Nanobody mutations against a short-chain dehydrogenase

The target is a short-chain dehydrogenase from Sphingomonadaceae: MGGAGGIGRAICRKLAEAGLRVALLDLNEAAGSTIVGSLTGHDHIFVRVDVTSEASVDAAFASVEAHAAASKLVIVSGGPLGTPAAPANIFTVSLDEWNRTLELNATGTFLCLRKFAQLRVAKPVPATRILLFASITGQLGGSMTGPAYPASKAAVMGLTRQAALDLAPHNIIVNAIAPGSVATDELKRFVDASMMKALEARAPLHRIASPEEIADAACFLLSDACSYITGATLDVNGGALMR

The starting nanobody, numbered sequentially along its chain: QVQLVESGGGSVQAGGSLRLSCAASGNTSGILIYGWFRQAPGKEREGVAALFLDDGGTYYADSVKGRFTVSLDNAKNTVYLQMNSLKPEDTALYYCAALKFVGGGDSYSSGQKSYWGQGTQVTVSA

Predicted structure:
Amino acid sequence: MGGAGGIGRAICRKLAEAGLRVALLDLNEAAGSTIVGSLTGHDHIFVRVDVTSEASVDAAFASVEAHAAASKLVIVSGGPLGTPAAPANIFTVSLDEWNRTLELNATGTFLCLRKFAQLRVAKPVPATRILLFASITGQLGGSMTGPAYPASKAAVMGLTRQAALDLAPHNIIVNAIAPGSVATDELKRFVDASMMKALEARAPLHRIASPEEIADAACFLLSDACSYITGATLDVNGGALMR
Amino acid sequence: QVQLVESGGGSVQAGGSLRLSCAASGNTSGILIYGWFRQAPGKEREGVAALFLDDGGTYYADSVKGRFTVSLDNAKNTVYLQMNSLKPEDTALYYCAALKFVGGGDSYSSGQKSYWGQGTQVTVSA
């Protein structure tokens, strides 16, 4: 889920390199199909999904299930949406921005999680793992996006804990990652070398995480090495938050 | 989508001043960086100044440091570039750009996306 973005693409690539067949689900069909065609191995598929539509989610997961019973689910949820309000704060967020953001990030995560869980309970697969994506903003606040995005990402952390409890009897592990700042290809194209140095000097580790570094943490949480970790949110933020 | 519209360019004598404006509209939530870039004829685009919105920090290229100042008017959602002590080598097409932390749109994954204005011409006569 969300496999056409920078983090999602890196996760798809690492899973394919590890020998897994990947079903990439995203709203962006052109980008998703291109990425699927580039993955190591064969039998990778793209499926279009609108995570805010239960009917679209149901159809997308039915299509994947007809292809194969997946053992792993990764939901790289969307980011801030909303309408512009400047400054973006508790006083300026519209109800429409609030609702749309929660719908994409919280409800969309819930719909995908629930549907996958229903399929795996009906047809169990060994080593089934679910990985959700929160954000450092759901832990700290201070997002320049206003309140809707942090609230939606905090909801993902709560959902992770409850889903872990509900799915443990079914031998399904559920965890989350809370990333900090991530340097995508877009950032690298935006800044020159001098500006990149200025950005890196502001981070605790004196650099911004690559999508591949987030994907490494994701692959760890999906691996057999994580047989006793469930309901956790792993902070992958270079030390920007310690708790 | 973010839309950026520059204004305030023009012709000026060396030693003069100009103030560029960049009006930001659309979904500006999640902008991390506003940047000013320039491209002289036959040259690659280069970064001139940036404003980091998380803490208000700034960046300036060595060629403009001490002469140019970037600022933001939050109420107007407008970024400014104050250019003082202009030199002929400052002649270029100046772009406003924004880097935004995103998800949604036509992809459900988190990441970053850049948005660019159409540019405003600055010409500095010797």
């Amino acid at each position: 889920m969300g496999g056409a973005g920078g983090i999602g693409r890196a996760i798809c690539r690492k899973l394919a390199e590890a020998g897994l067949r990947v079903a990439l689900l995203d709203l962006n069909e052109a980008a998703g199909s291109t990425i699927v065609g580039s993955l190591t191995g064969h039998d990778h598929i793209f499926v279009r999904v609108d995570v805010t539509s239960e009917a679209s989610v149901d159809a997308a997961f039915a299509s994947v299930e007809a292809h194969a019973a997946a053992s792993k689910l990764v939901i790289v949820s969307g980011g801030p949406l909303g309408t512009p309000a400047a400054p973006a704060n508790i006083f300026t967020v519209s109800l429409d921005e609030w609702n749309r953001t929660l719908e994409l990030n919280a409800t969309g995560t819930f719909l995908c999680l629930r549907k996958f869980a229903q399929l795996r309970v009906a047809k169990p697969v060994p080593a089934t793992r679910i990985l959700l994506f929160a954000s450092i903003t759901g832990q700290l606040g201070g997002s320049m996006t206003g309140p809707a995005y942090p609230a939606s990402k905090a909801a993902v952390m709560g959902l992770t804990r409850q889903a872990a409890l509900d799915l443990a009897p079914h031998n399904i592990i559920v965890n989350a990652i809370a990333p900090g700042s991530v340097a995508t290809d877009e950032l690298k194209r935006f800044v020159d070398a001098s500006m990149m140095k200025a950005l890196e000097a502001r981070a605790p580790l004196h650099r911004i995480a690559s999508p591949e570094e987030i994907a490494d943490a994701a692959c760890f949480l999906l691996s057999d090495a994580c047989s006793y970790i469930t309901g956790a949110t792993l902070d992958v933020n270079g030390g920007a938050l310690m708790r | 989508q973010v839309q950026l519209v520059e204004s305030g360019g023009g012709s000026v004598q060396a030693g003069g001043s100009l103030r560029l404006s960049c009006a930001a509209s659309g979904n500006t939530s999640g902008i991390l960086i506003y940047g000013w870039f320039r491209q002289a004829p036959g040259k690659e685009r280069e970064g001139v100044a940036a404003l980091f919105l998380d803490d208000g920090g700034t960046y300036y290229a060595d060629s403009v440091k001490g002469r140019f100042t970037v600022s933001l008017d939050n109420a107007k959602n407008t970024v400014y570039l104050q250019m003082n002590s202009l030199k002929p080598e400052d002649t270029a097409l100046y772009y406003c750009a924004a880097l935004k932390f995103v998800g949604g749109g036509d992809s459900y994954s988190s990441g970053q996306k850049s948005y660019w204005g159409q540019g405003t011409q600055v010409t500095v006569s010797a």

All structures here are computer models, and every effect on binding is predicted from them rather than measured.

Round 1. Problem: What does A98M in CDR3 do to the starting binder? Solution: It is predicted to bind more tightly and becomes the incumbent. Alanine and methionine both only graze target F190, so direct contact does not explain the gain. The pose shifts, and binder Q112 settles against target T184, while binder L32, A50 and F101 lose some packing.

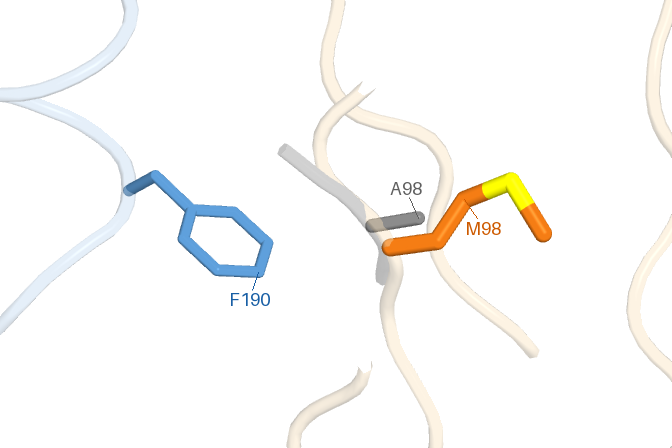
A98M beside target F190, with the old side chain gray, the new one orange and the target's residues blue. The close-ups each come from a single predicted structure, whose polar contacts are dashed; the discussion ignores those that don't recur across predictions.

Round 2. Problem: How does the incumbent fare with I33F in CDR1, F52L in CDR2 and Y108K in CDR3? Solution: The variant is predicted to bind far more weakly and is dropped. Binder I33 had rested on target F190 and binder F52 on target L199, while binder Y108 brushed target G78, S135 and Y149. No reliable pose emerges. Reshaping the hydrophobic contacts or adding a charge could be responsible, but the mutations cannot be separated.

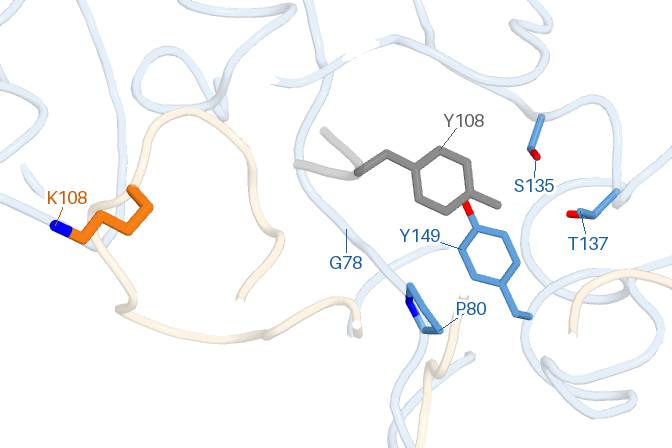
Y108K, with the variant laid onto the earlier pose, near target G78, S135 and Y149.

Round 3. Problem: What follows from L99V in CDR3? Solution: Much weaker binding is predicted, so leucine stays. It lies against target E186, L187 and F190, whereas the valine variant cannot be placed with confidence. Valine is shorter and branches nearer the backbone, so it probably cannot reach across this helical surface.

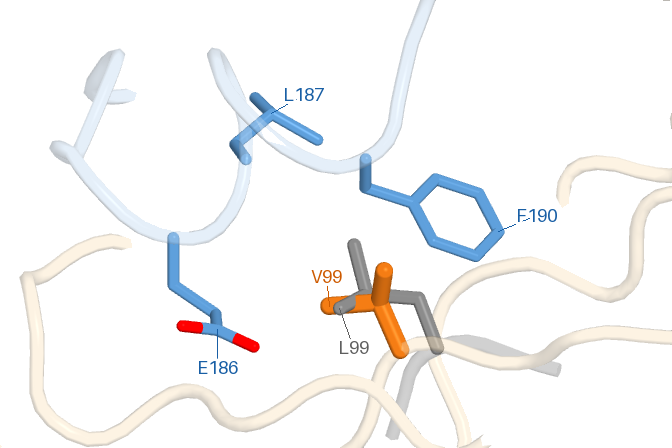
L99V with target E186, L187 and F190.

Round 4. Problem: Does S107T in CDR3 alter binding? Solution: The prediction is about the same, and the incumbent stands. Serine skims target V76 and G78, and threonine makes no lasting contact, suggesting there is little here to lose. Elsewhere, binder S29 picks up target T83.

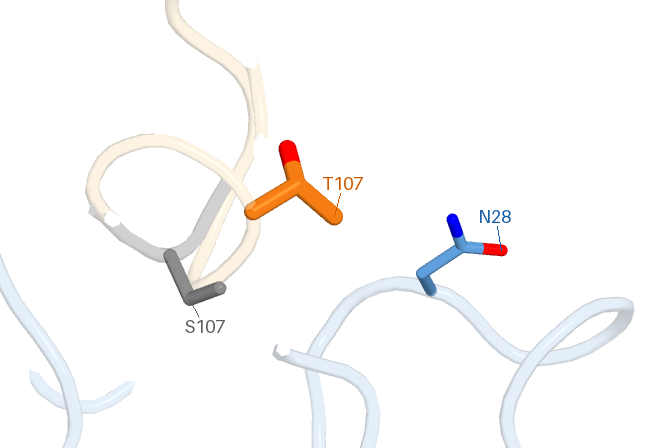
S107T near target N28, with the old binder laid onto the new pose.

Round 5. Problem: What about S107F at the same CDR3 position? Solution: Predicted binding is essentially unchanged, and serine is retained. The ring lies on target G79 and P80, a closer contact than serine made, and binder Y108 gains target V182. Added packing need not bring a predicted benefit.

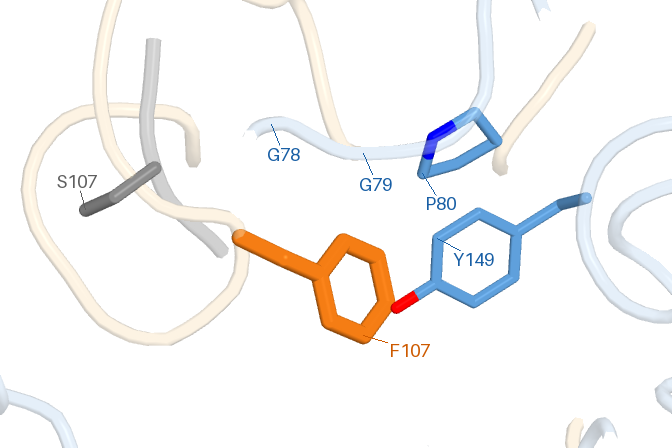
S107F near target G78, G79, P80 and Y149, with the old binder laid onto the new pose.

Round 6. Problem: How does S114Y in CDR3 compare with the incumbent? Solution: It is predicted to bind far more weakly and is set aside. Serine hydrogen-bonds to target E186, its backbone also taking part, and sits against target F190. The tyrosine variant has no dependable pose, plausibly because its ring is too bulky so close to the helix.

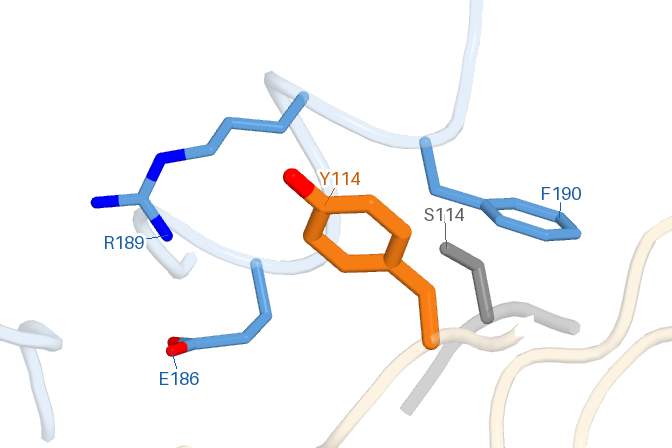
S114Y with target E186, R189 and F190.

Round 7. Problem: What happens when S29Y in CDR1 joins D55P and G56Q in CDR2? Solution: Predicted binding stays roughly level, and none is kept. Serine touched target G82; tyrosine spreads over target P80, L81, G82, E97 and T145, hydrogen-bonding to the T145 backbone. Binder D54 and D55 lose their salt bridges to target R202, which instead bonds to the backbones of binder P55 and the formerly unengaged position 56. Gains and losses may cancel.

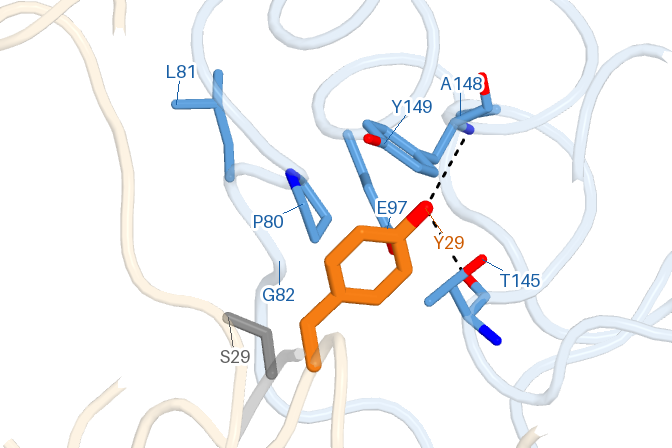
S29Y with target P80, L81, G82, E97 and T145.

Round 8. Problem: What is the effect of N27D in CDR1? Solution: No real change in binding is predicted, so the incumbent remains. Asparagine was just touching target G82, and aspartate finds no regular partner. Binder S29 and N77 gain hydrogen bonds to the backbones of target L81 and P84, respectively, without an overall advantage.

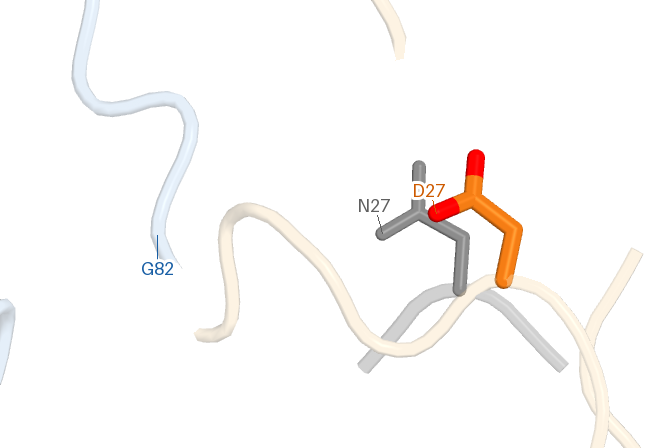
N27D beside target G82.

Round 9. Problem: How does the binder respond to S107R in CDR3? Solution: It is predicted to bind about as well as before, and arginine is not adopted. The long side chain trades serine's light contacts for packing against target P80 and Y149, but forms no salt bridge. Position 107 appears tolerant of small, aromatic and charged residues alike.

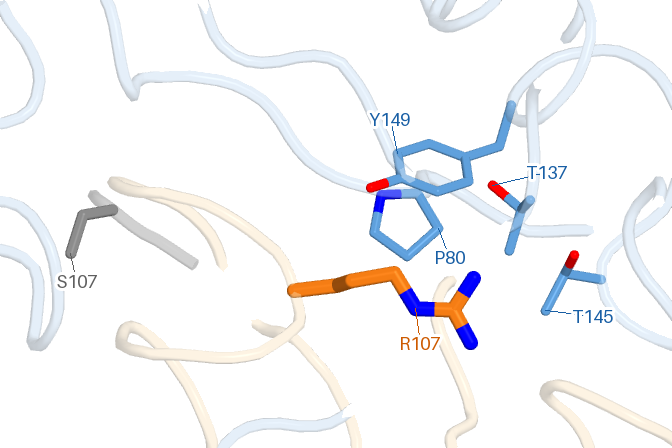
S107R near target P80 and Y149, with the old binder laid onto the new pose.

Round 10. Problem: What comes of L53N in CDR2 with M98G and D106N in CDR3? Solution: The combination is predicted to bind more weakly and is discarded. Binder position 53 still touches target M144 but loses its backbone hydrogen bond there. Glycine, like methionine, grazes target F190. Binder position 106 exchanges faint contacts with target G5, G78 and G79 for packing on D26 and a hydrogen bond to the V49 backbone. Glycine may loosen CDR3, though no mutation can be singled out.

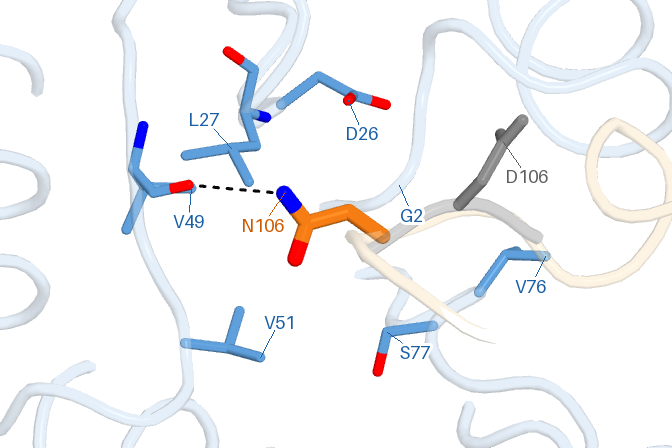
D106N with target D26, L27 and V49.

Round 11. Problem: Where does Y59E in CDR2 leave the design? Solution: Predicted binding is far weaker, and tyrosine stays. It hydrogen-bonds to target S194 and covers S194, M195 and A198; with glutamate, no convincing pose is found. A carboxylate can accept hydrogen bonds but is probably a poor substitute for a ring on this largely nonpolar patch.

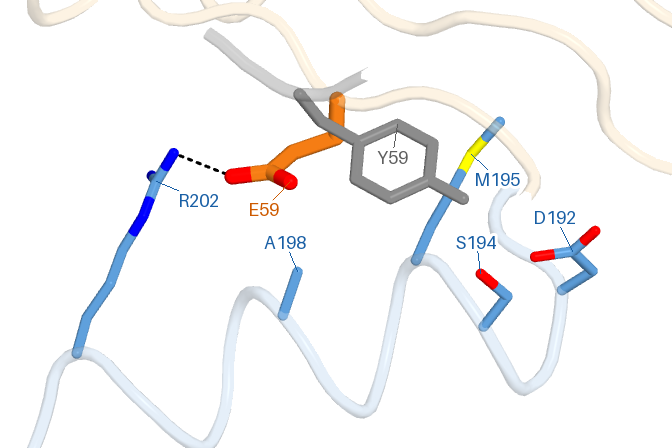
Y59E with target S194, M195 and A198.

Round 12. Problem: What do G26P and G30L in CDR1 do alongside S109W in CDR3? Solution: Together they are predicted to bind more tightly, and all enter the incumbent. Glycine 30 only brushed target P80, whereas leucine nestles against P80, L81, G82 and T145. Proline loses the binder's slight touch on target P84, and tryptophan gives up serine's hydrogen bond to the target I7 backbone, merely skimming T184. Binder F101 gains target M144 as binder L53 leaves it. Leucine's new packing is a plausible contributor, but was not tested alone.

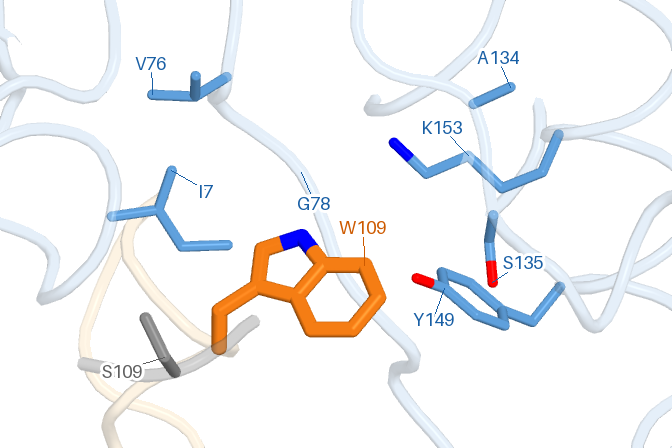
S109W with target I7, G78, S135 and Y149.

Round 13. Problem: What does L32Y in CDR1 do to this incumbent? Solution: Tighter binding is predicted, and tyrosine is carried forward. Leucine scarcely reached target M144, while the larger ring meets target L187, a suitable hydrophobic partner. The pose also shifts: binder Y108 gains target L27, D50 and a hydrogen bond to the V49 backbone, while binder L30 loses target L81. The benefit may be both local and distant.

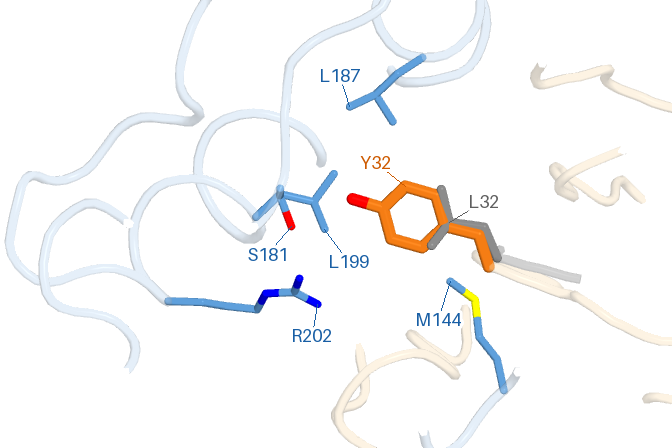
L32Y with target M144 and L187.

Round 14. Problem: How does M98Y in CDR3 fare? Solution: It is predicted to bind more weakly, so methionine remains. Both residues have only glancing contact with target F190, but binder Y108 loses its hydrogen bonds to the backbones of target V49 and V51. Methionine may support the loop's shape better than a rigid ring or the smaller residues tried here.

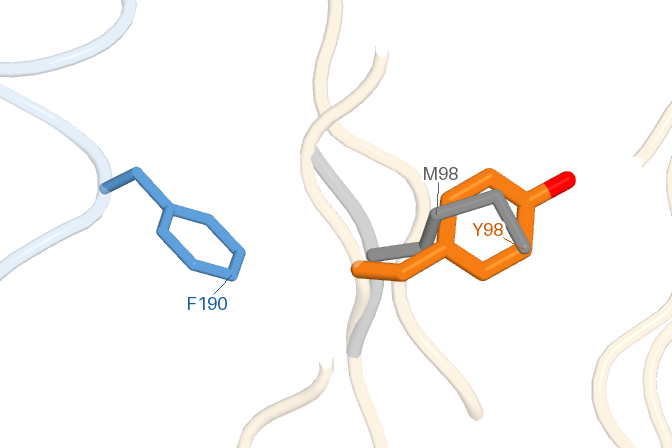
M98Y beside target F190.

Round 15. Problem: What results from L53F in CDR2? Solution: The variant is predicted to bind more weakly and is not kept. Phenylalanine preserves the backbone hydrogen bond to target S143 and adds packing on M144, with further gains at binder L30 and D55. However, binder Y108 loses its backbone pairing with target G78, which may outweigh them.

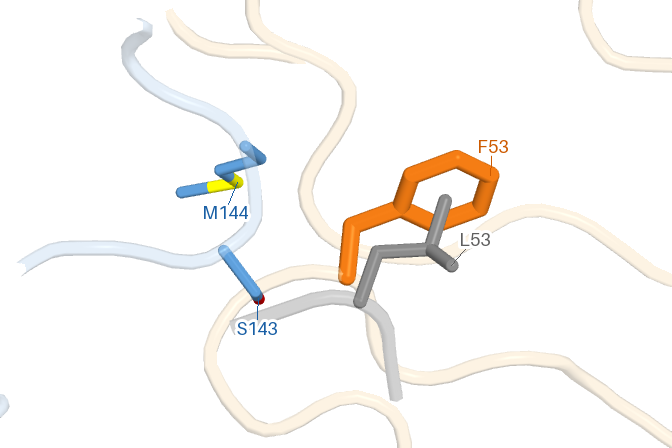
L53F with target S143 and M144.

Round 16. Problem: What does D54L in CDR2 change? Solution: It is predicted to bind far more weakly, and aspartate stays. Leucine keeps the contacts with target S143 and M144 but cannot form the salt bridge to R202. The pose shifts, and binder Y108 loses target L27 and its bond to V49. The bridge also vanished in round 7 without a net penalty, so the rearrangement, or the lack of compensating bonds, probably matters too.

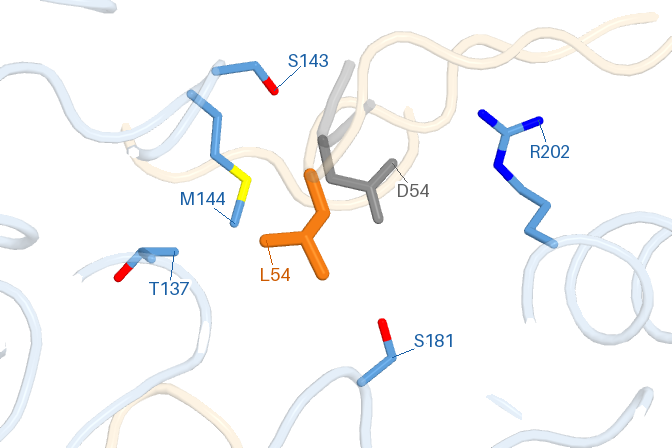
D54L with target S143, M144 and R202.

The best design is the round 13 incumbent, carrying G26P, G30L, L32Y, A98M and S109W. It is predicted to bind far more tightly than the start, with moderate confidence in its modelled interface: QVQLVESGGGSVQAGGSLRLSCAASPNTSLIYIYGWFRQAPGKEREGVAALFLDDGGTYYADSVKGRFTVSLDNAKNTVYLQMNSLKPEDTALYYCAMLKFVGGGDSYWSGQKSYWGQGTQVTVSA

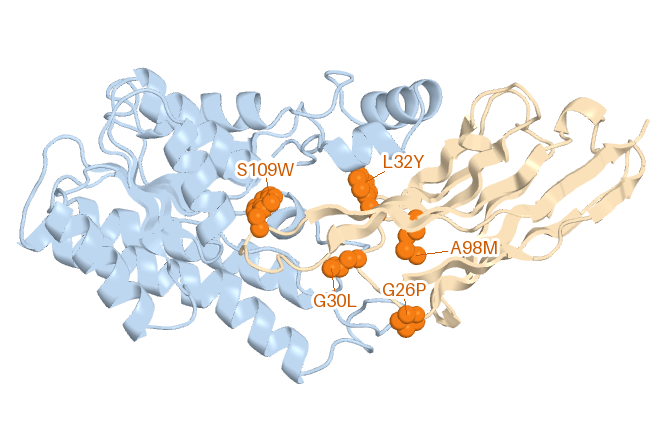
The final complex, target pale blue and binder pale orange, with side chains that differ from the start as orange spheres.

The predictions favor hydrophobic cover for target L187, F190, M195 and L199, supplied by binder Y32, I33, F37, F52, L99 and W116. They particularly favor leucine at binder position 99, a small serine at 114, tyrosine at 59 against target S194 and M195, and aspartate at 54 facing target R202.

Across the site, the best model places binder L30 on the target loop around P80 and binder Y108 among target L27, V49, V51 and G78. Methionine at binder position 98 seems to help indirectly, while 107 and 27 tolerate the changes tried. The predictions argue against shortening binder L99, putting a ring at 114, 98 or 53, making 59 acidic or making 54 hydrophobic. Extra local contact is a poor guide, especially when binder Y108 loses hydrogen bonds in exchange.